# A nanobody against an archaeal Roadblock/LAMTOR2 domain protein

The surface covered by this nanobody lay across helices, strand segments and loops of a Roadblock/LAMTOR2 domain-containing protein from Archaea. It was chemically mixed, with aromatic and aliphatic side chains lying among acidic and basic ones.

Target sequence: MRWYLFVSIPSYNKFINLAYISSMMANNSNYKEICNKILMLSPKIRYAGIINRFGKTIAGSMRSDVRPLFKPEEARDEFFLTAVKESMRERFYNSLGKCSFTLTVHEKVDLISFLHDKYIVYISVDKGLAYDDVGRIVKEANMLLASD

Starting binder sequence: EVQLVESGGGLVQPGGSLRLSCAASGVDASTADKGWFRQAPGKGREFVATHSRIFGIVRTNYADSVKGRFTISRDNAGNSVYLQMNSLRAEDTAVYYCLFNVPDVDLPGLDIDYWGQGTQVTVSS

Structure prediction before any mutation:
């Protein structure tokens, strides 16, 4: 039934409309600066992005010495999947509490994502980041978003 | 230079039909999500229709106010998008804008929105 979720999820059906409203807001220079500050939390961070609850990127920054591992279409699909996953987790908040972050460990990179208010922070890191540093990065990135 | 050119607008009586076209040039828009938005005088811009692809699955979506009357489509190359508007009503009077949301090749997930300049649709008896 996962195919059905991608096709019939109401939030996706409104994606372009809400993404348009989001892109017309004149405040996104602050989020770019936040993404730049997140990159500075560790030399292992490859990419920091802020995406809305519908999977559209609001701001993003990439470390100057790396290139994207995703093709553009793949990045779009990944951020859509991330947004759907965060929305579906809300069903379990009464049982488990809120989710602090997700760490996805891949052969080539590790991925950190977490919900902050109405946005999702998405961070990709090189292999070899100490797992204790994941918690620190999430905490400090949350503080960067909260100070605004 | 990236350009989006809308055409097909005009004056039509209630119950009539129009077909809007929007052609992109100066960019490869084959994988772009495409949409139509409209803005009536004194109102904000509102969603009309989308044609998008996610995980290889093509989906169309419509505002409730136009569902069943309007149809979005594209050409095979994906550089043009169309809006077939049937059973037009006075409340459909607006400037109609096309949107191409094109994936950025250099920064993952940061799509570039290209907007047309708009085409006037007027539904009046």
């Amino acid at each position: 039934m996962r195919w059905y979720l991608f096709v019939s999820i109401p939030s996706y059906n409104k994606f372009i409309n809400l993404a348009y409203i989001s892109s017309m807001m004149a405040n996104n220079s602050n989020y770019k600066e936040i993404c730049n500050k997140i990159l500075m939390l560790s030399p292992k961070i490859r990419y920091a992005g802020i995406i809305n609850r519908f999977g559209k990127t609001i701001a993003g920054s990439m470390r100057s010495d790396v290139r994207p591992l995703f093709k553009p279409e793949e990045a779009r699909d990944e951020f859509f999947l991330t947004a759907v996953k965060e929305s579906m987790r809300e069903r379990f908040y009464n049982s488990l509490g809120k989710c602090s972050f997700t760490l996805t460990v891949h052969e080539k990179v590790d991925l950190i994502s977490f919900l902050h208010d109405k946005y999702i922070v998405y961070i990709s890191v090189d292999k070899g980041l100490a797992y204790d540093d994941v918690g620190r990065i999430v905490k400090e990135a949350n503080m960067l978003l909260a100070s605004d | 230079e990236v350009q989006l050119v809308e055409s097909g607008g005009g004056l039509v009586q209630p119950g009539g039909s129009l077909r809007l076209s929007c052609a992109a040039s100066g960019v490869d828009a084959s994988t772009a999500d495409k949409g139509w938005f409209r803005q009536a005088p004194g109102k904000g811009r509102e969603f009309v229709a989308t044609h998008s692809r996610i995980f290889g699955i093509v989906r169309t979506n419509y505002a409730d106010s136009v569902k069943g009357r309007f149809t979005i489509s594209r050409d095979n190359a994906g550089n043009s998008v169309y809006l077939q508007m049937n059973s037009l009503r006075a409340e459909d009077t607006a400037v109609y804008y096309c949107l191409f949301n094109v994936p950025d090749v250099d920064l993952p997930g940061l799509d570039i929105d290209y907007w047309g300049q708009g085409t006037q649709v007027t539904v009046s008896s």

All structures and outcomes described here were predicted by a structural model and remain plausible but untested by experiment. Numbering is sequential along each chain, not an antibody scheme.

At the start, the binder's CDR1 loop met target Arg76, CDR2 lay against the helix carrying Asp77 and Phe80, and CDR3 reached from Pro72 to the strand bearing Tyr47. The framework covered target Asn13, Asn17 and Tyr20. Each round altered the reference, meaning the best design so far, and substitutions were carried forward only if they improved on it.

## Round 1: isoleucine 54 to aspartate

Binder Ile54, in CDR2, rested against target Asp77 and Phe80. With aspartate in its place, the binder was predicted to underperform the reference by a wide margin. No reliable bound arrangement emerged. The substitution probably cost a nonpolar contact while setting a negative charge beside that of Asp77.

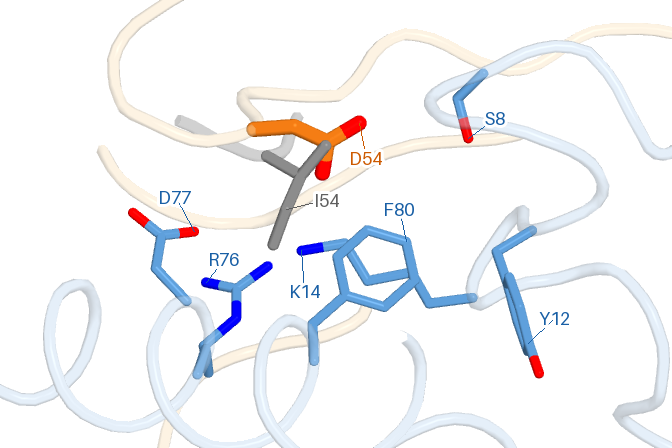
Isoleucine 54 to aspartate, with the old side chain gray, the new one orange, and target residues including Arg76, Asp77 and Phe80 blue. In every panel, a dashed line is a polar contact in that particular model; the text goes by what most predictions agree on, which may be fewer bonds.

## Round 2: arginine 53 to lysine

Binder Arg53, also in CDR2, only grazed target Glu73. Relative to the reference, lysine seemed to leave predicted complex formation unaffected. It brushed target Arg76, and the salt bridge from binder Asp113 to target Lys56 disappeared. One lightly engaged cation apparently served as well as another.

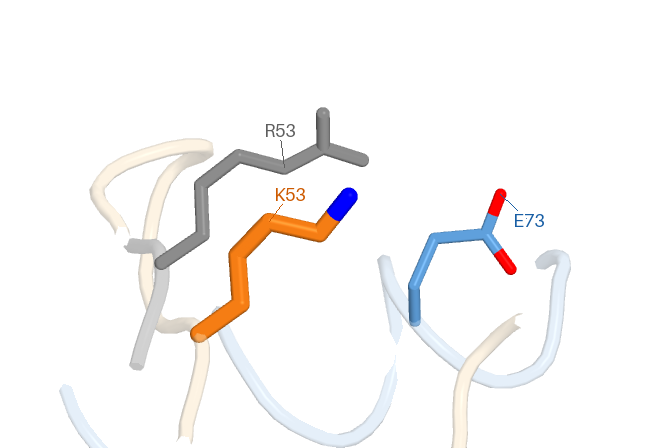
Arginine 53 to lysine, beside target Glu73.

## Round 3: asparagine 101 to proline and proline 103 to isoleucine

In the binder's CDR3, Asn101 made glancing contact with target Lys56 and Arg76, while Pro103 lay against Pro72 and Arg76. Where both substitutions were made, predicted affinity fell steeply. The binder could not be placed with confidence. Moving a proline changes where a backbone is constrained and may have distorted the loop, but neither substitution could be blamed individually.

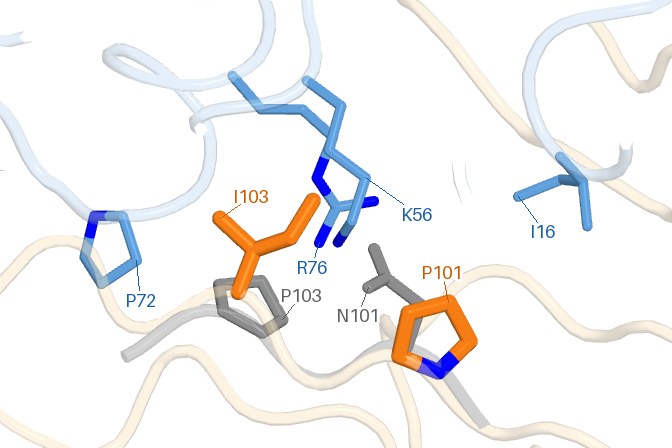
Asparagine 101 to proline and proline 103 to isoleucine, overlaid on the reference pose with target Lys56, Pro72 and Arg76.

## Round 4: phenylalanine 55 to leucine

Binder Phe55, in CDR2, touched target Asp77 and Leu81 and made a backbone hydrogen bond to Asp77. In computed standing, the leucine variant roughly matched the reference. Leucine kept these contacts and added target Phe80, although binder Asp113 lost its salt bridge. An aromatic ring therefore seemed dispensable if a suitably shaped hydrophobic group replaced it.

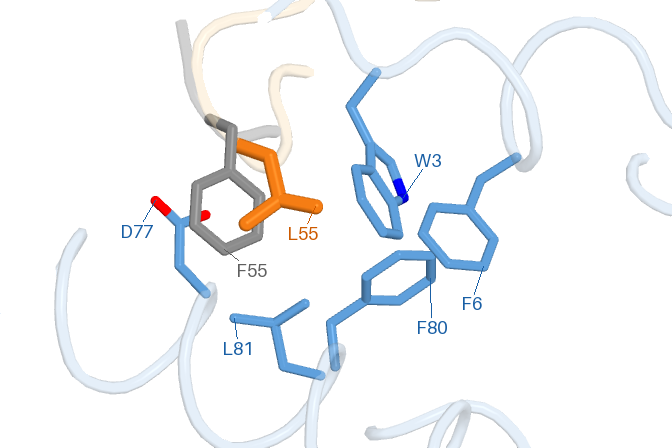
Phenylalanine 55 to leucine, among target Trp3, Asp77, Phe80 and Leu81.

## Round 5: isoleucine 57 to tyrosine

Binder Ile57, in CDR2, had no persistent contact with the target. With tyrosine in place, the binder was predicted to perform about as well as the reference. Tyrosine found no steady partner either, which probably explained the tolerance. The bridge from binder Asp113 to target Lys56 again vanished without evident cost, suggesting that it contributed little.

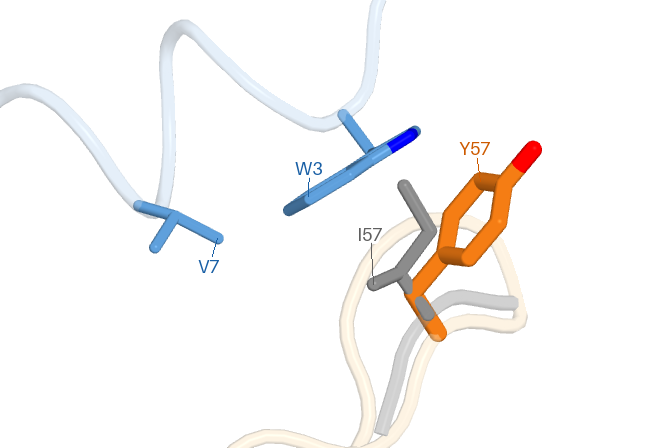
Isoleucine 57 to tyrosine, with target Trp3 and Val7.

## Round 6: glycine 109 to tyrosine

Binder Gly109, in CDR3, offered only a backbone hydrogen bond to target Thr57. Relative to the reference, tyrosine was predicted to favor complex formation, and this variant became the new reference.

Tyrosine kept that bond, settled among target Tyr47, Met62, Pro68, Phe70, Ala75 and Phe79, and hydrogen-bonded to the backbone of Leu69 and Phe70. It appeared to fill a vacant hydrophobic pocket whose backbone groups could satisfy its hydroxyl. The binder also shifted: its Asp33 gained a salt bridge to target Lys56, while its Pro108 lost contact with target Tyr47.

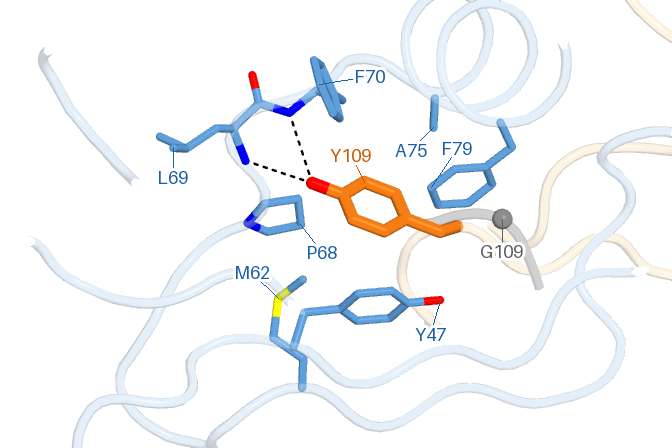
Glycine 109 to tyrosine, among target Tyr47, Met62, Pro68, Phe70, Ala75 and Phe79.

## Round 7: aspartate 111 to glycine

In the new reference, Asp111 of CDR3 formed a salt bridge with target Arg76. Where glycine replaced it, modelled affinity dropped sharply. Glycine made no lasting contact, and the links from binder Asp33 to target Lys56 and from binder Asn101 to target Arg76 also broke. The carboxylate likely anchored a wider polar network, which glycine's flexibility may have loosened further.

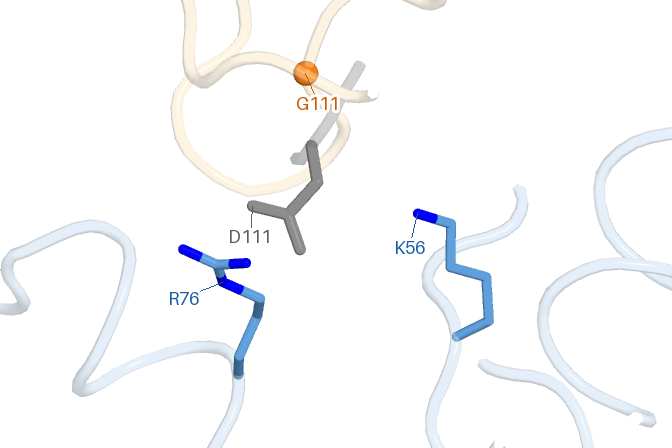
Aspartate 111 to glycine, with target Lys56 and Arg76.

## Round 8: phenylalanine 55 to isoleucine

Binder Phe55 now lay against target Trp3, Asp77, Phe80 and Leu81. Set against the reference, the isoleucine variant was predicted to underperform. It retained the contacts with Asp77 and Leu81 but lost Trp3 and Phe80. Leucine had been tolerated, albeit in the starting design, so shape probably mattered: isoleucine branches closer to the backbone and may have covered this patch less well.

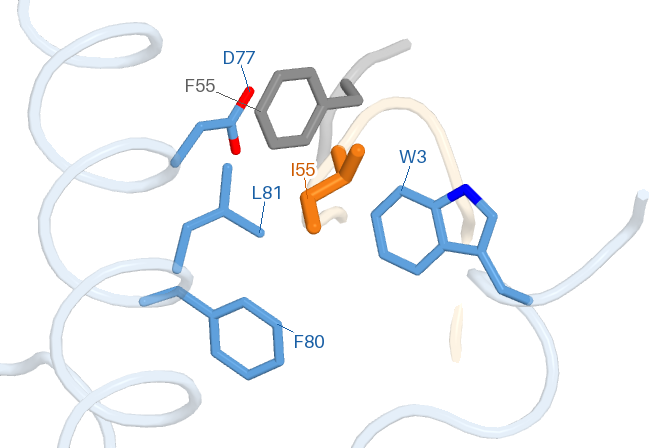
Phenylalanine 55 to isoleucine, among target Trp3, Asp77, Phe80 and Leu81.

## Round 9: aspartate 33 to serine

Binder Asp33, in CDR1, formed salt bridges with target Lys56 and Arg76. With serine in place, the binder was expected to fall short of the reference. Serine only skimmed Arg76. A short, neutral hydroxyl group presumably could not stand in for a carboxylate between these positive charges.

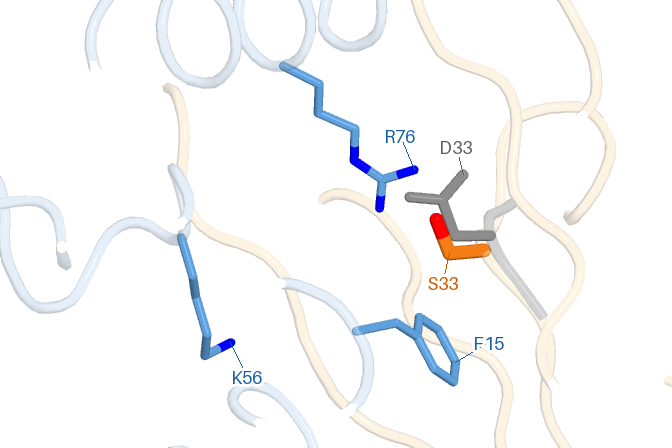
Aspartate 33 to serine, with target Phe15, Lys56 and Arg76.

## Round 10: phenylalanine 55 to lysine

This substitution replaced the binder ring lying among target Trp3, Asp77, Phe80 and Leu81. Relative to the reference, lysine was predicted to disfavor complex formation strongly. The model gave no dependable complex. Although Asp77 offered a possible charge partner, burying an ammonium group in otherwise nonpolar surroundings was probably too costly.

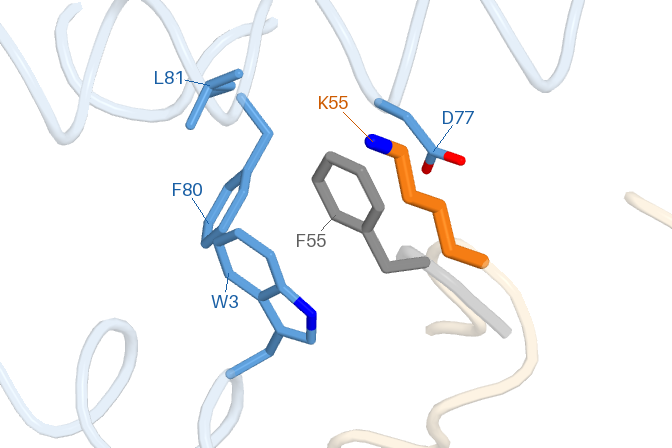
Phenylalanine 55 to lysine, overlaid on the reference pose with target Trp3, Asp77, Phe80 and Leu81.

## Round 11: phenylalanine 55 to asparagine

Binder Phe55, on the same patch, was next exchanged for a small, neutral amide. Where asparagine was introduced, computed affinity fell a long way, and the binder's position became uncertain. Together with the lysine result, this suggested that losing hydrophobic bulk was damaging even without an added charge.

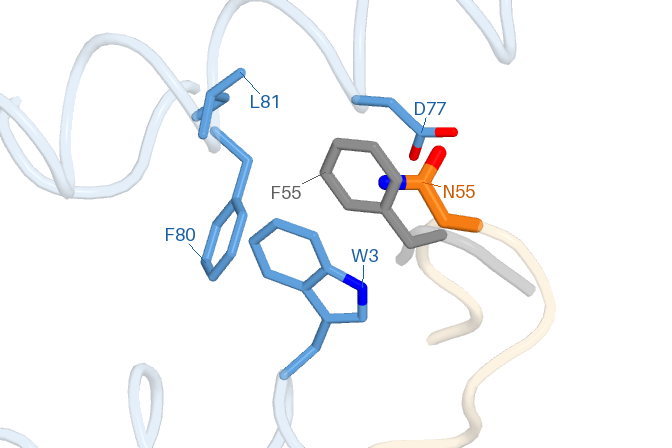
Phenylalanine 55 to asparagine, overlaid on the reference pose with target Trp3, Asp77, Phe80 and Leu81.

## Round 12: proline 103 to arginine

Binder Pro103 sat against target Pro72 and Arg76. In predicted standing, the arginine variant came below the reference. Arginine kept both contacts and reached target Ala75, but brought its charge close to that of Arg76. The binder shifted, and its Asp33 lost the bridge to target Lys56. Repulsion probably outweighed the extra packing.

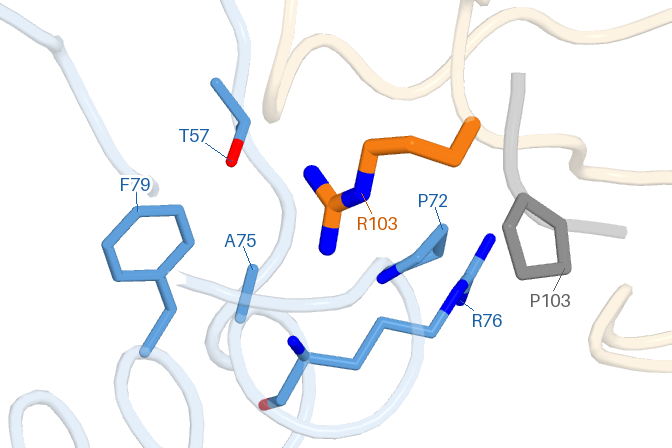
Proline 103 to arginine, with target Pro72, Ala75 and Arg76.

## Round 13: phenylalanine 55 to histidine and arginine 59 to aspartate

In the binder's CDR2, Phe55 covered the patch around target Leu81, and Arg59 leaned on target Tyr12. With both substitutions in place, the binder was predicted to underperform the reference severely. No trustworthy binding geometry was found. A poor fit for the more polar histidine ring would agree with earlier rounds, but the charge reversal at position 59 could also have been responsible.

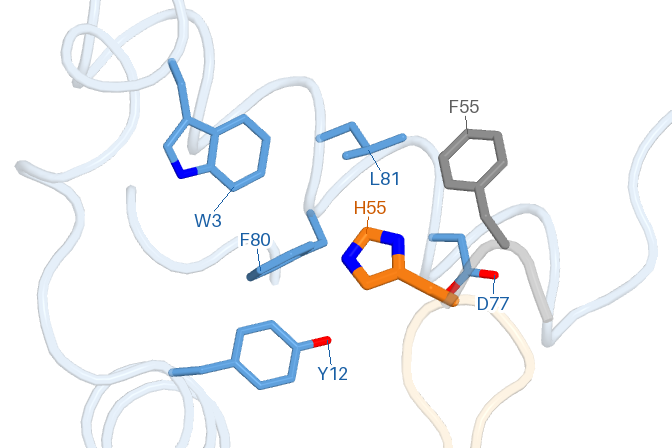
Phenylalanine 55 to histidine, with target Trp3, Tyr12, Asp77, Phe80 and Leu81.

## Round 14: proline 108 to glycine

Binder Pro108, in CDR3, touched target Met62 and Pro68. Relative to the reference, glycine seemed to favor complex formation in the model, and it was carried forward alongside Tyr109.

Glycine gave up that packing but recovered the backbone hydrogen bond to target Tyr47 lost in round 6. Binder Val105 gained contact with target Pro68 and Pro72, while binder Tyr109 lost its contacts with target Pro68 and Leu69. Removing the proline ring may have let the loop relax around the bulky tyrosine.

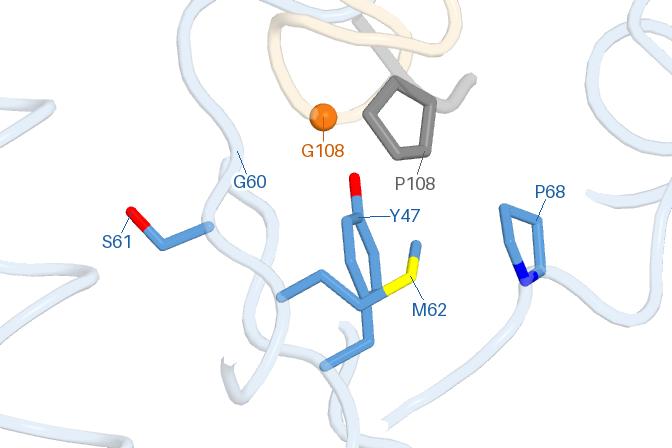
Proline 108 to glycine, with target Tyr47, Met62 and Pro68.

## Round 15: proline 103 to aspartate

Binder Pro103 still rested on target Pro72 and Arg76. Where aspartate took its place, predicted affinity declined. Aspartate scarcely reached either residue, and binder Asn101 and Asp111 lost their bonds to Arg76. An acid might seem a natural partner for that arginine, but it already had acidic partners, and another probably disturbed the network while sacrificing nonpolar contact.

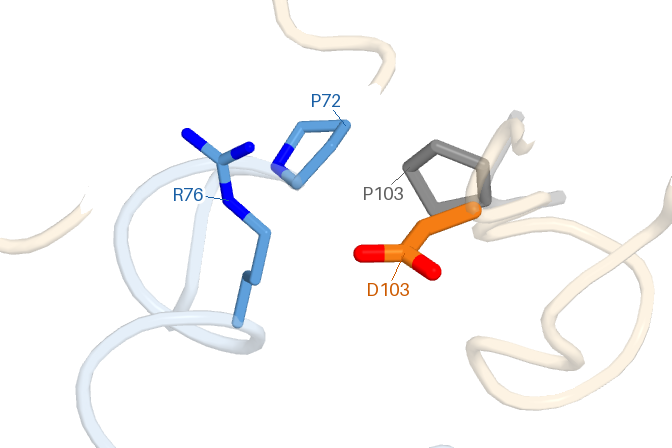
Proline 103 to aspartate, with target Pro72 and Arg76.

## Round 16: asparagine 101 to serine and glycine 108 to leucine

Binder Asn101 hydrogen-bonded to target Lys56 and Arg76, and the backbone of binder Gly108 to target Tyr47. Set against the reference, this pair of substitutions was predicted to fare far worse.

Serine lost the asparagine's bonds and touched target Tyr20 instead. Leucine kept the bond to Tyr47 and lay along target Gly60, Ser61 and Met62, while binder Asp111 lost its hydrogen bonds to target Thr57. The added packing apparently failed to offset the polar losses, although the substitutions' separate effects were unknown.

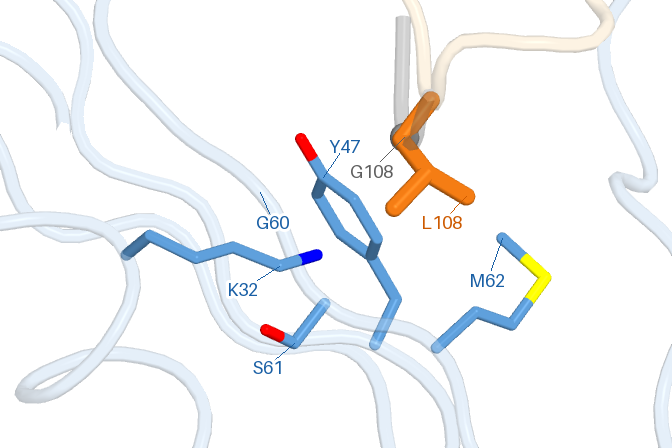
Glycine 108 to leucine, with target Tyr47, Gly60, Ser61 and Met62.

## Round 17: threonine 31 to isoleucine and proline 103 to leucine

Binder Thr31, in CDR1, made a backbone hydrogen bond to target Arg76, and binder Pro103 touched target Pro72 and Arg76. With both substitutions in place, the binder was predicted to outperform the reference, and it took over that role.

Ile31 kept the backbone bond and added packing against target Pro72 and Glu73. Leu103 kept the proline's contacts and extended to target Ala75, while binder Arg53 gained a salt bridge to Glu73. The larger nonpolar side chains probably covered this end of the helix more fully without adding charge near Arg76. Neither was tried alone, so the gain belonged to the pair.

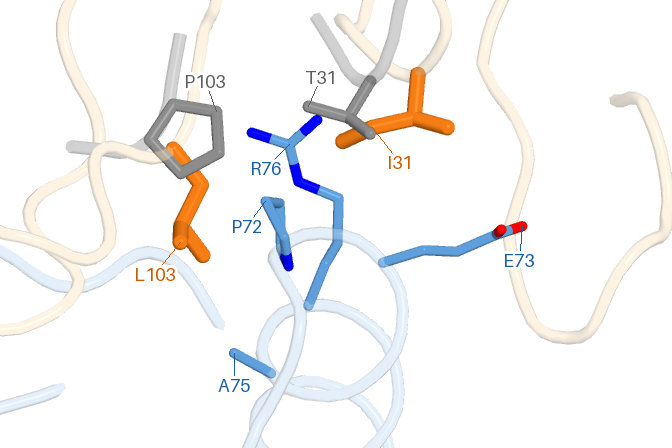
Threonine 31 to isoleucine and proline 103 to leucine, with target Pro72, Glu73, Ala75 and Arg76.

## Round 18: isoleucine 31 to tyrosine

Binder Ile31 lay against target Pro72 and Glu73. Relative to the reference, tyrosine seemed to leave modelled complex formation about the same, so isoleucine stayed. Tyrosine lost Pro72 but kept Glu73 and the backbone bond to target Arg76, suggesting some latitude in side-chain shape here.

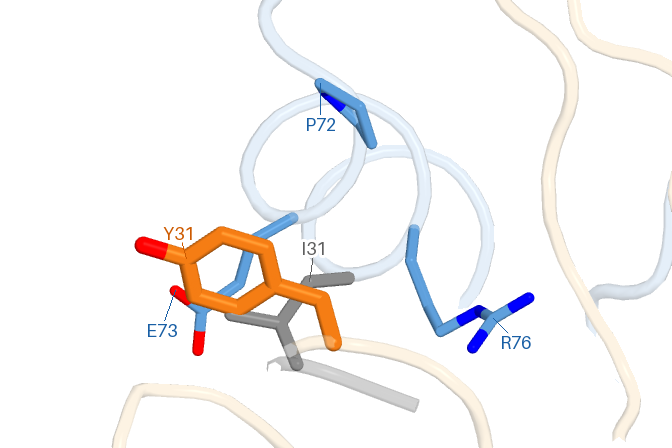
Isoleucine 31 to tyrosine, with target Pro72, Glu73 and Arg76.

## The resulting design and what the target wanted

The best design came from round 17 and was predicted to be far better than the start. It combined threonine 31 to isoleucine, proline 103 to leucine, proline 108 to glycine and glycine 109 to tyrosine, and its interface was modelled with confidence.

Final binder sequence: EVQLVESGGGLVQPGGSLRLSCAASGVDASIADKGWFRQAPGKGREFVATHSRIFGIVRTNYADSVKGRFTISRDNAGNSVYLQMNSLRAEDTAVYYCLFNVLDVDLGYLDIDYWGQGTQVTVSS

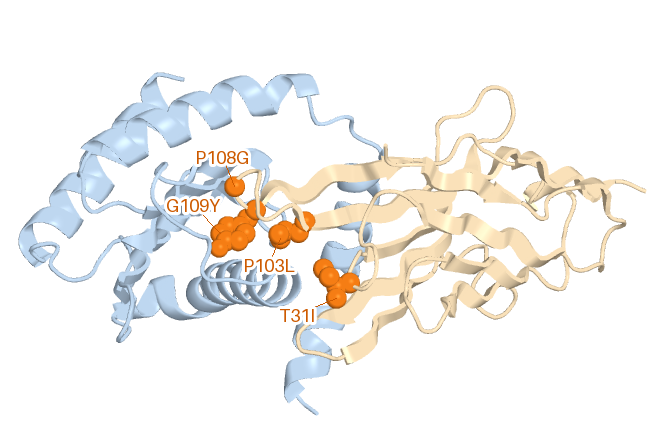
The whole final complex, with the target pale blue, the binder pale orange, and side chains that differ from the start as orange spheres.

The predictions favored a polar center with hydrophobic contacts around it. At that center, target Lys56 and Arg76 were best served by acids at binder positions 33 and 111. Binder Asn101 joined this network, although it was never varied alone.

Around the center, they favored tyrosine at binder position 109, in the pocket lined by target Tyr47, Met62, Phe70 and Phe79, with a flexible glycine at 108. The target's Phe80 and Leu81 patch suited isoleucine at binder position 54 and phenylalanine at 55, where leucine was also tolerated in the starting design. Near target Pro72, the favored pairing was leucine at binder position 103 with isoleucine or tyrosine at 31.

The predictions argued against an acid at binder position 54, polar or charged residues at 55 and, less strongly, isoleucine there. They also disfavored either charge at 103 and the removal of either central acid. On this surface, a nearby opposite charge was not reason enough to give up a hydrophobic contact.